# Fitting a minibinder to an arginine-rimmed patch on TheveDRAFT_0412

A nonpolar patch surrounded by charge sets a binder two tasks: covering the greasy atoms closely, and leaving the nearby charged groups with water or a polar partner. The UPF0102 protein TheveDRAFT_0412 from Thermanaerovibrio presents such a site, where a methionine on a helix and a neighboring aromatic loop lie among several arginines.

Target sequence: MAGSGSSRGAMGERMGAEYLSQMGWRVLERNVRYPFGEIDIVAQDGSELVFVEVRLRRSNPFQEAADTVGPRKIRRLEMAARAFAESRGFRGSYRIDLLAIDEGPSGFRFELYRDITGG

Starting minibinder, 94 residues: MIKELIRRVIEILRELQRLHRSDEDLRGEIIRNYREAIRLIREARRIEPDNEFLEIVEMHLPWLLKKVENGEIEPEMVGDLRFLILVLEEDFLN

Co-folded model of the target and the binder:
Amino acid sequence: MAGSGSSRGAMGERMGAEYLSQMGWRVLERNVRYPFGEIDIVAQDGSELVFVEVRLRRSNPFQEAADTVGPRKIRRLEMAARAFAESRGFRGSYRIDLLAIDEGPSGFRFELYRDITGG
Amino acid sequence: MIKELIRRVIEILRELQRLHRSDEDLRGEIIRNYREAIRLIREARRIEPDNEFLEIVEMHLPWLLKKVENGEIEPEMVGDLRFLILVLEEDFLN
């Protein structure tokens, strides 16, 4: 699995794709890159297109609440999602989700935050 | 002044959509149009250097041109051009 040059980024994307597939989502594409932004996973949850940002991190409750995803990253995700939808002629509804993967002593915990753009 | 530049870029992007859809071998004309659009966007960026949307367009257009120069022309590029047109219209003309 070729990544962006970070082994944790590539691992997170692989783990994320597996998790979403096990939830019954259809993973369509991974690692979609534009010069201004990138999308980790493009998937379908039923008839809805979902763009997923994956964050693999060490479990730390004191940092997690303050350091999730900033406004600039959300904006870049929104623009990349729009570009993808337009380039593929998609006209249906879509959303952007965050999949947090927390690495702890006994393994990994997955938490999906739906619709992080407020839409 | 900047609105006039943006209108001209949008005209070129719409022409590029037409050229991309044509069955004719128009690669040279396509390249010239991408280069002119890039030149105009760079001029617009000199007027508004902190405009995030102009930055996005100026990053995207050379990437598309590179694909054309490499013979990597894909149907999705018409949609990429539509995305750029919409961004420019929303930020500058509407």

The structures and binding outcomes described here are all computed predictions, with no affinity measurements behind them.

The binder met the site with its third and fourth helices. Helix 3 lay across target Y34, P35, F36 and M79, while helix 4 followed the target helix from M79 to S87. Each new design was made from the best design so far and compared with it. All substitutions are in the binder.

## The nonpolar patch and the far end of helix 4

The first design, I56L+E76Y+E90Y, ranked worse than the start. On helix 3, L56 still packed against target F36 and M79. On helix 4, Y76 only grazed target S87, where the glutamate had rested, and Y90 gave up the salt bridge to target R82. Binder D91 picked up that arginine, but binder V87 lost touch with target M79. The packing looked looser, although no single substitution could be blamed.

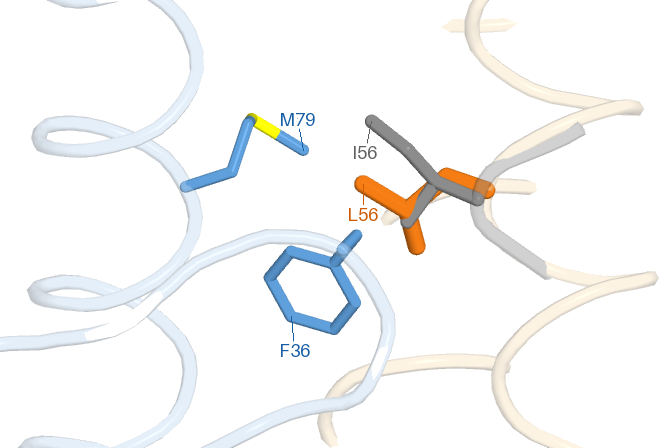
I56L beside target F36 and M79, with the old side chain in gray, the new one in orange and target residues in blue. In every panel, a dashed line is a polar contact in that particular model; some don't hold up in repeat predictions, and the text doesn't count them.

With I56T alone, predicted binding was greatly reduced. The isoleucine had sat against target F36 and M79, whereas the threonine design could not be placed on the target with confidence. Threonine keeps the branched shape but is smaller and carries a hydroxyl, which is probably costly to bury between nonpolar side chains.

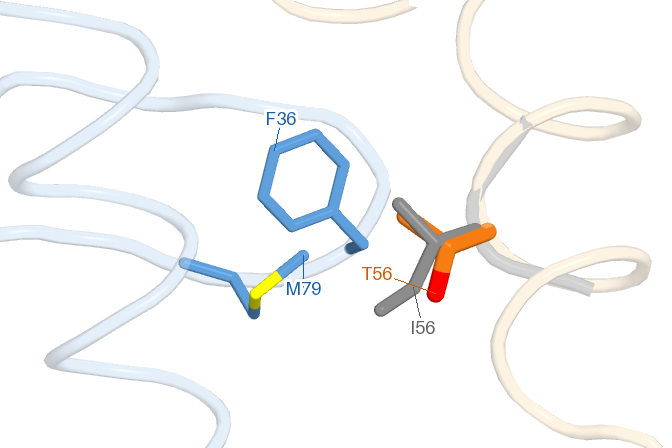
I56T near target F36 and M79, with the variant laid onto the earlier design's pose.

L86Y left predicted binding about the same. The leucine, on helix 4, had only brushed target R82 and E86. The tyrosine packed against target R82 and hydrogen-bonded to it, and the binder's own R82 gained a hydrogen bond to the backbone of target E86. However, binder E90 lost its salt bridge to target R82, so gains and losses may have canceled. The leucine stayed.

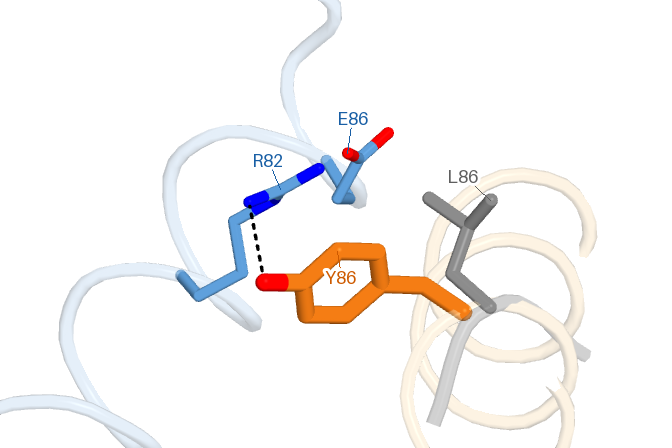
L86Y beside target R82 and E86.

The combination R82M+L86V+E90G ranked far worse and yielded no reliable model of the complex. It removed the salt bridges from binder R82 to target E86 and from binder E90 to target R82, and shortened the side chain at position 86. Losing this charge complementarity is a plausible cause, but glycine can also destabilize a helix, and the effects were not separated.

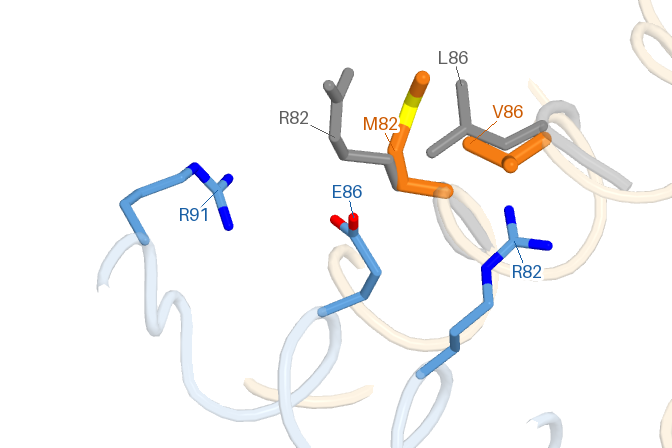
R82M and L86V near target R82, E86 and R91, with the variant laid onto the earlier design's pose.

D91E ranked better and became the best design so far. Neither the aspartate nor the glutamate, near the end of helix 4, held a lasting contact with the target, although binder I56 now also packed against target R76. Glutamate generally suits helices better than aspartate and may have steadied this one, but the contacts offered no direct explanation.

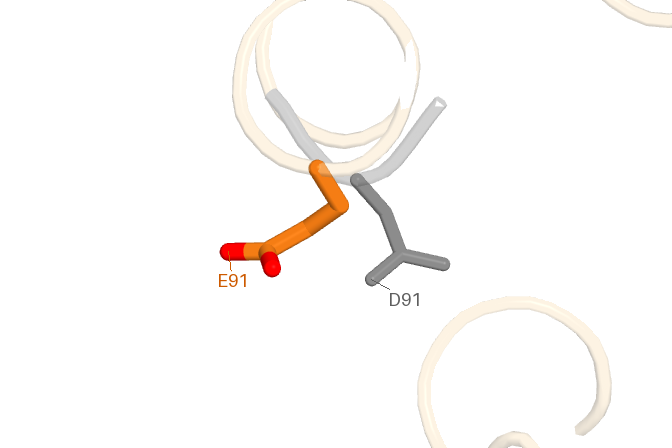
D91E, with no target residue close enough to be drawn.

## The edges and the aromatic loop

Next came F53N, which improved predicted binding and was carried forward with D91E. The phenylalanine, early in helix 3, had packed against target M79. The asparagine instead formed a hydrogen bond to target R75. This position lay where the nonpolar patch met the arginines, so a small polar side chain may have suited it better than a large ring, especially with other binder residues available to cover the methionine.

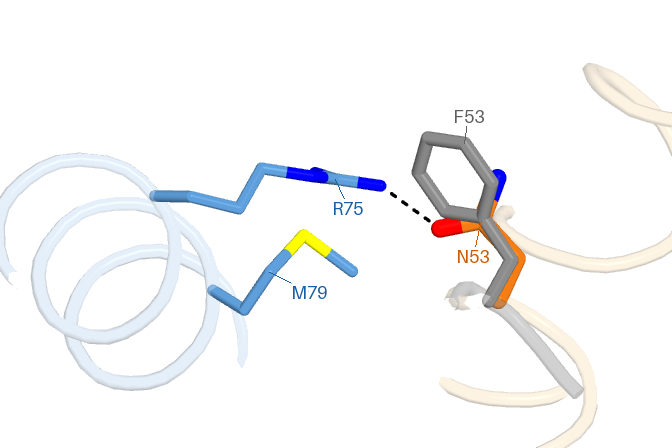
F53N beside target R75 and M79.

E76L, at the start of helix 4, was expected neither to help nor to hurt and was not kept. Glutamate and leucine both lay against target S87 and R88. The carbon portion of either side chain could apparently supply that contact, and extra hydrophobicity earned nothing.

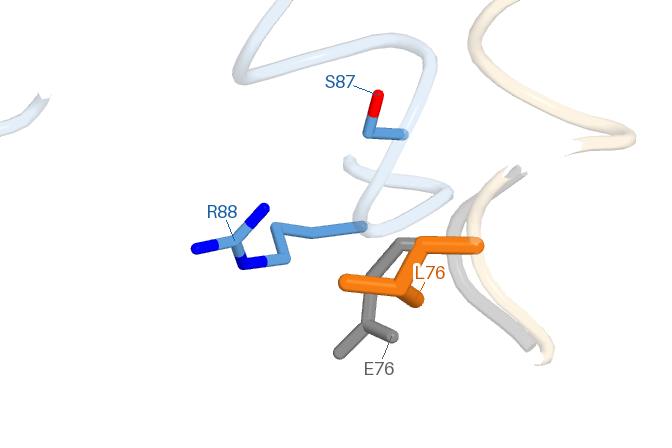
E76L beside target S87 and R88.

The design carrying H60L+L64M+D80F ranked better, and all three substitutions joined the best design so far. On helix 3, H60 had touched target Y34 and F36, while L60 settled against P35 and F36. Position 64 made no persistent target contact as either residue. On helix 4, D80 had scarcely reached target Y34, A83 and S87, whereas F80 packed against them. Fuller nonpolar coverage was a likely reason for the gain, though this design alone could not divide the credit.

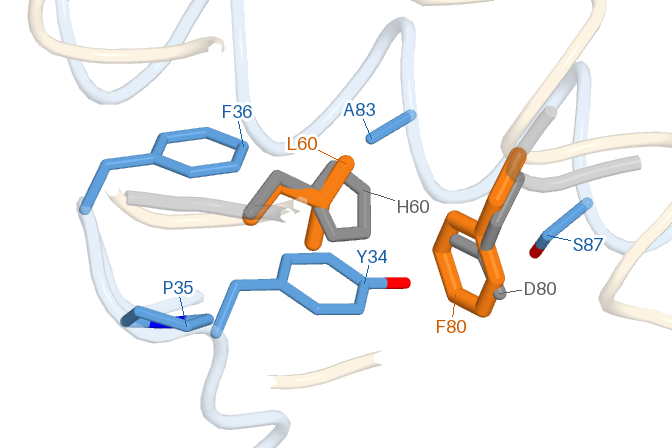
H60L and D80F among target Y34, P35, F36, A83 and S87.

## Helix 3, from the arginines to the loop

Predicted binding was reduced by E52H+E55P+E90D. In the best design so far, binder E52 formed a salt bridge with target R72, and binder E55 with target R72 and R76. H52 merely skimmed target R75, and P55 made no sustained contact, while D90 preserved the salt bridge to target R82. The lost charge pairs may have mattered, but so may the proline, which cannot donate a backbone hydrogen bond and tends to distort helices.

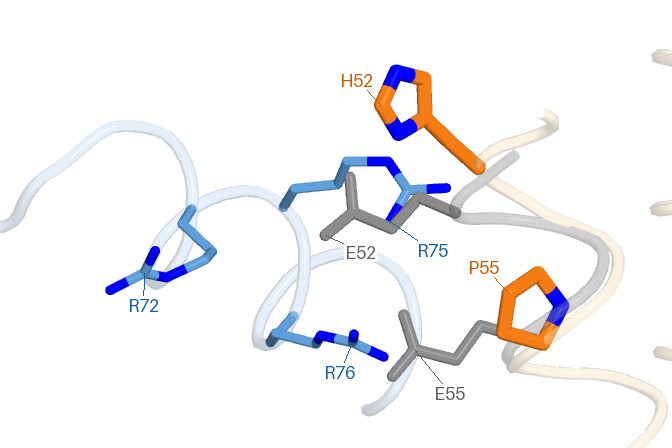
E52H and E55P near target R72, R75 and R76.

M59A ranked about level with the best design so far, which kept its methionine. That side chain had reached both P35 and F36 in the target loop, while alanine touched only P35. The lost contact seemed dispensable, perhaps because binder I56, L60 and F83 also covered F36.

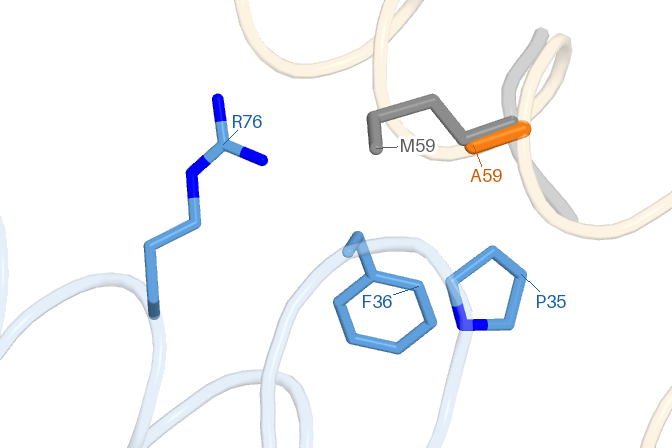
M59A near target P35, F36 and R76.

I56W was expected to hurt binding. Tryptophan packed against target F36 and M79, as isoleucine had, but binder E55 lost its salt bridge to target R76 and binder V87 came away from target M79. The bulky ring probably wedged the surfaces apart. A substitution can keep its own partners and still disturb those of its neighbors.

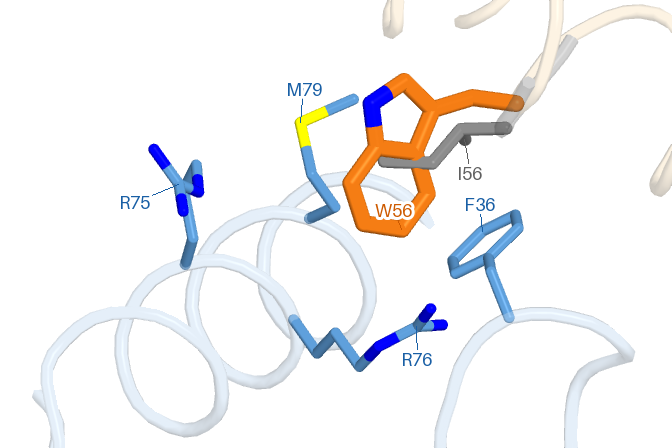
I56W among target F36, R75, R76 and M79.

## Where helices 3 and 4 shared the surface

M59Q+L60H+F80D brought a large reduction in predicted binding. Q59 held on to target P35 but not F36, and H60 exchanged the leucine's contact with P35 for one with Y34. D80 hardly met target Y34, A83 and S87, where the phenylalanine had packed. A salt bridge between binder E76 and target R88, present in the best design so far, also disappeared. Each substitution made this face more polar, so any of them could have contributed.

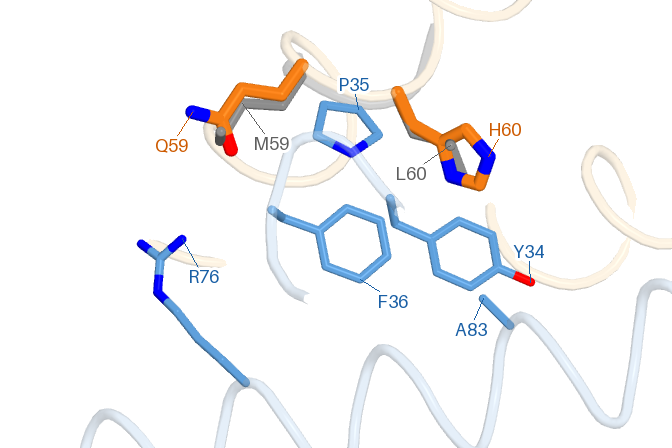
L60H and M59Q near target Y34, P35, F36, R76 and A83.

With I56V, predicted binding was essentially unchanged, and isoleucine was retained. Valine preserved the packing against target F36 and M79. It is nearly the same shape as threonine, so the earlier loss with I56T probably owed more to polarity than to size, although the two were tried in different backgrounds. Together with the tryptophan result, this pointed to a modest, nonpolar side chain at position 56.

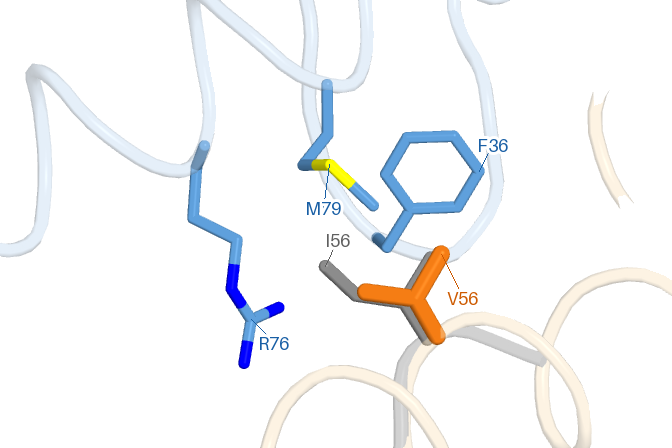
I56V near target F36, R76 and M79.

The G79Y design ranked far worse. The glycine, on helix 4, had made only glancing contact with target E86 and S87. Tyrosine packed against S87, but binder E76 lost its salt bridge to target R88, and binder R82 no longer packed against target E86. Glycine probably allowed the two helices to approach closely, leaving no room for a ring. A lightly touching position is not always a space waiting to be filled.

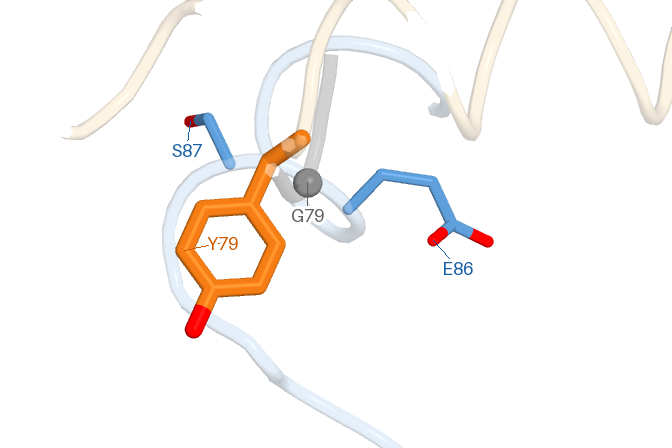
G79Y beside target E86 and S87.

## The charged rim and the center of helix 4

E55Q, on helix 3, made no appreciable difference to predicted binding and was set aside. The glutamate's salt bridges to target R72 and R76 gave way to a faint contact between glutamine and R76. Charge pairs at an exposed edge often contribute little, because water solvates the separated groups well, and that may have been the case here.

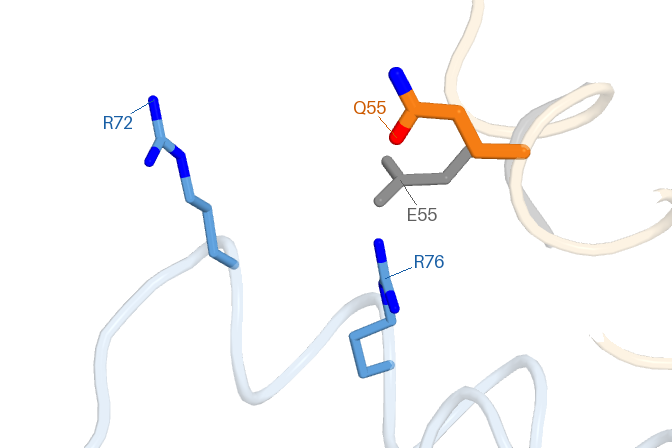
E55Q near target R72 and R76.

F80D by itself was expected to hurt binding greatly. The phenylalanine's packing against target Y34, A83 and S87 dwindled to marginal contact, and binder E76 again lost its salt bridge to target R88. A short, charged side chain presumably could not replace the ring's broad nonpolar surface. This substitution was therefore enough to give a large loss like that of M59Q+L60H+F80D, and it suggested that F80 had contributed to the earlier gain from H60L+L64M+D80F.

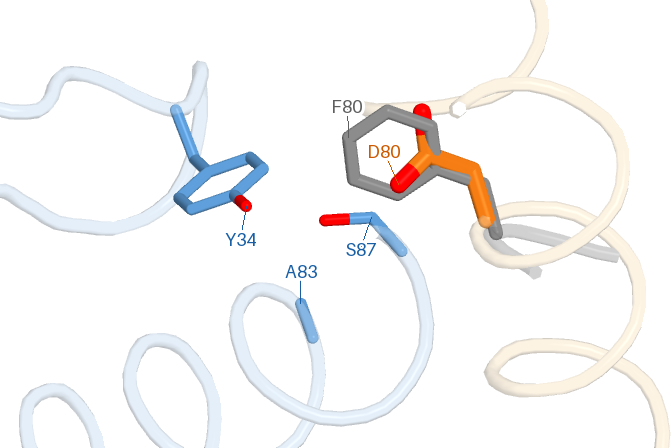
F80D beside target Y34, A83 and S87.

F83M ranked worse. From the middle of helix 4, the phenylalanine had spanned target F36, M79, R82, A83 and E86. Methionine kept the contacts with R82, A83 and E86 but let go of F36 and M79, and binder R82 stopped packing against target E86. Being nonpolar was apparently not enough here, where a broad, rigid ring could link the target's loop and helix.

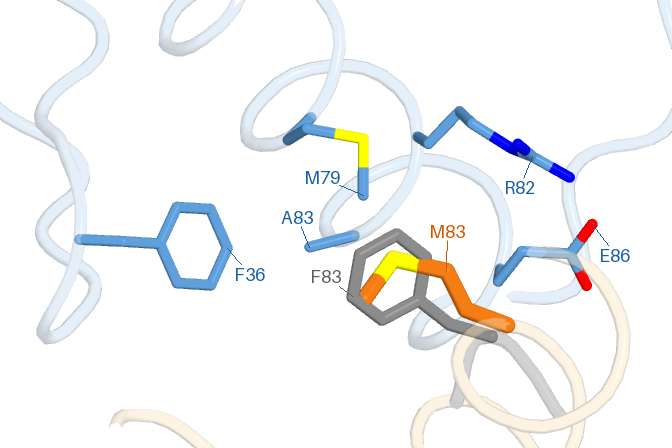
F83M among target F36, M79, R82, A83 and E86.

E55A left predicted binding about unchanged and was not adopted. Alanine made no stable target contact, so the salt bridges to target R72 and R76 were gone. As with glutamine, their loss had no evident cost. The poorer ranking of E52H+E55P+E90D therefore more likely arose from the proline or the other substitutions than from the missing charge at position 55.

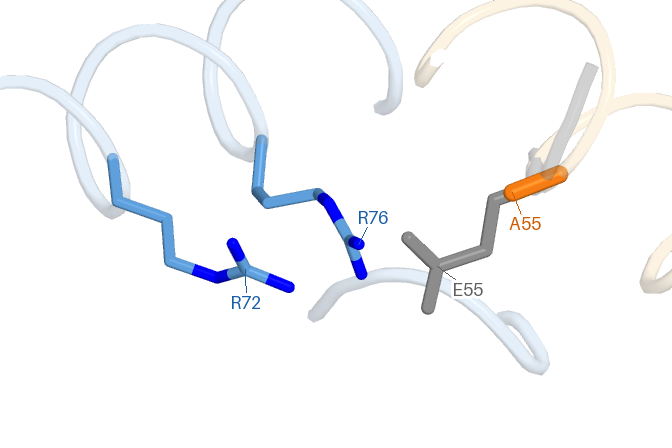
E55A near target R72 and R76.

## What this target wants from a binder

The best design overall carried F53N+H60L+L64M+D80F+D91E. It ranked far better than the starting design, and its interface was predicted with confidence.

Final sequence: MIKELIRRVIEILRELQRLHRSDEDLRGEIIRNYREAIRLIREARRIEPDNENLEIVEMLLPWMLKKVENGEIEPEMVGFLRFLILVLEEEFLN

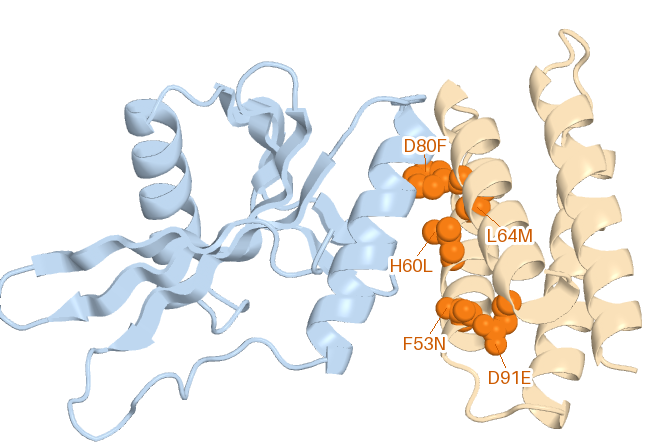
The whole final complex, with the target in pale blue, the binder in pale orange and the side chains that differ from the start as orange spheres.

The predictions favor a closely fitted nonpolar center. Binder F80 covered target Y34, A83 and S87, binder F83 reached from target F36 to the helix bearing M79, and both positions did best with phenylalanine among the residues tried. Position 56 suited isoleucine or valine against target F36 and M79. Binder L60, W63 and V87 completed this surface in the model, though none was changed on its own, while M59 could be trimmed to alanine.

At the rim, the predictions favor asparagine over phenylalanine at binder position 53, facing target R75, and glutamate over aspartate at position 91, for no clear interfacial reason. The salt bridges from binder E55 were dispensable, and position 76 accepted leucine. The charged binder residues E52, R82 and E90 seem sensible to keep, but they were replaced only in combinations, so their individual worth remains uncertain.

The modelled results argue against a hydroxyl or a very large ring at binder position 56, bulk in place of G79, aspartate at 80 and the loss of the ring at 83, and more tentatively against proline within helix 3. Overall, they favor well-sized nonpolar side chains on the patch, room for the helices to sit close, and polar groups facing the arginines.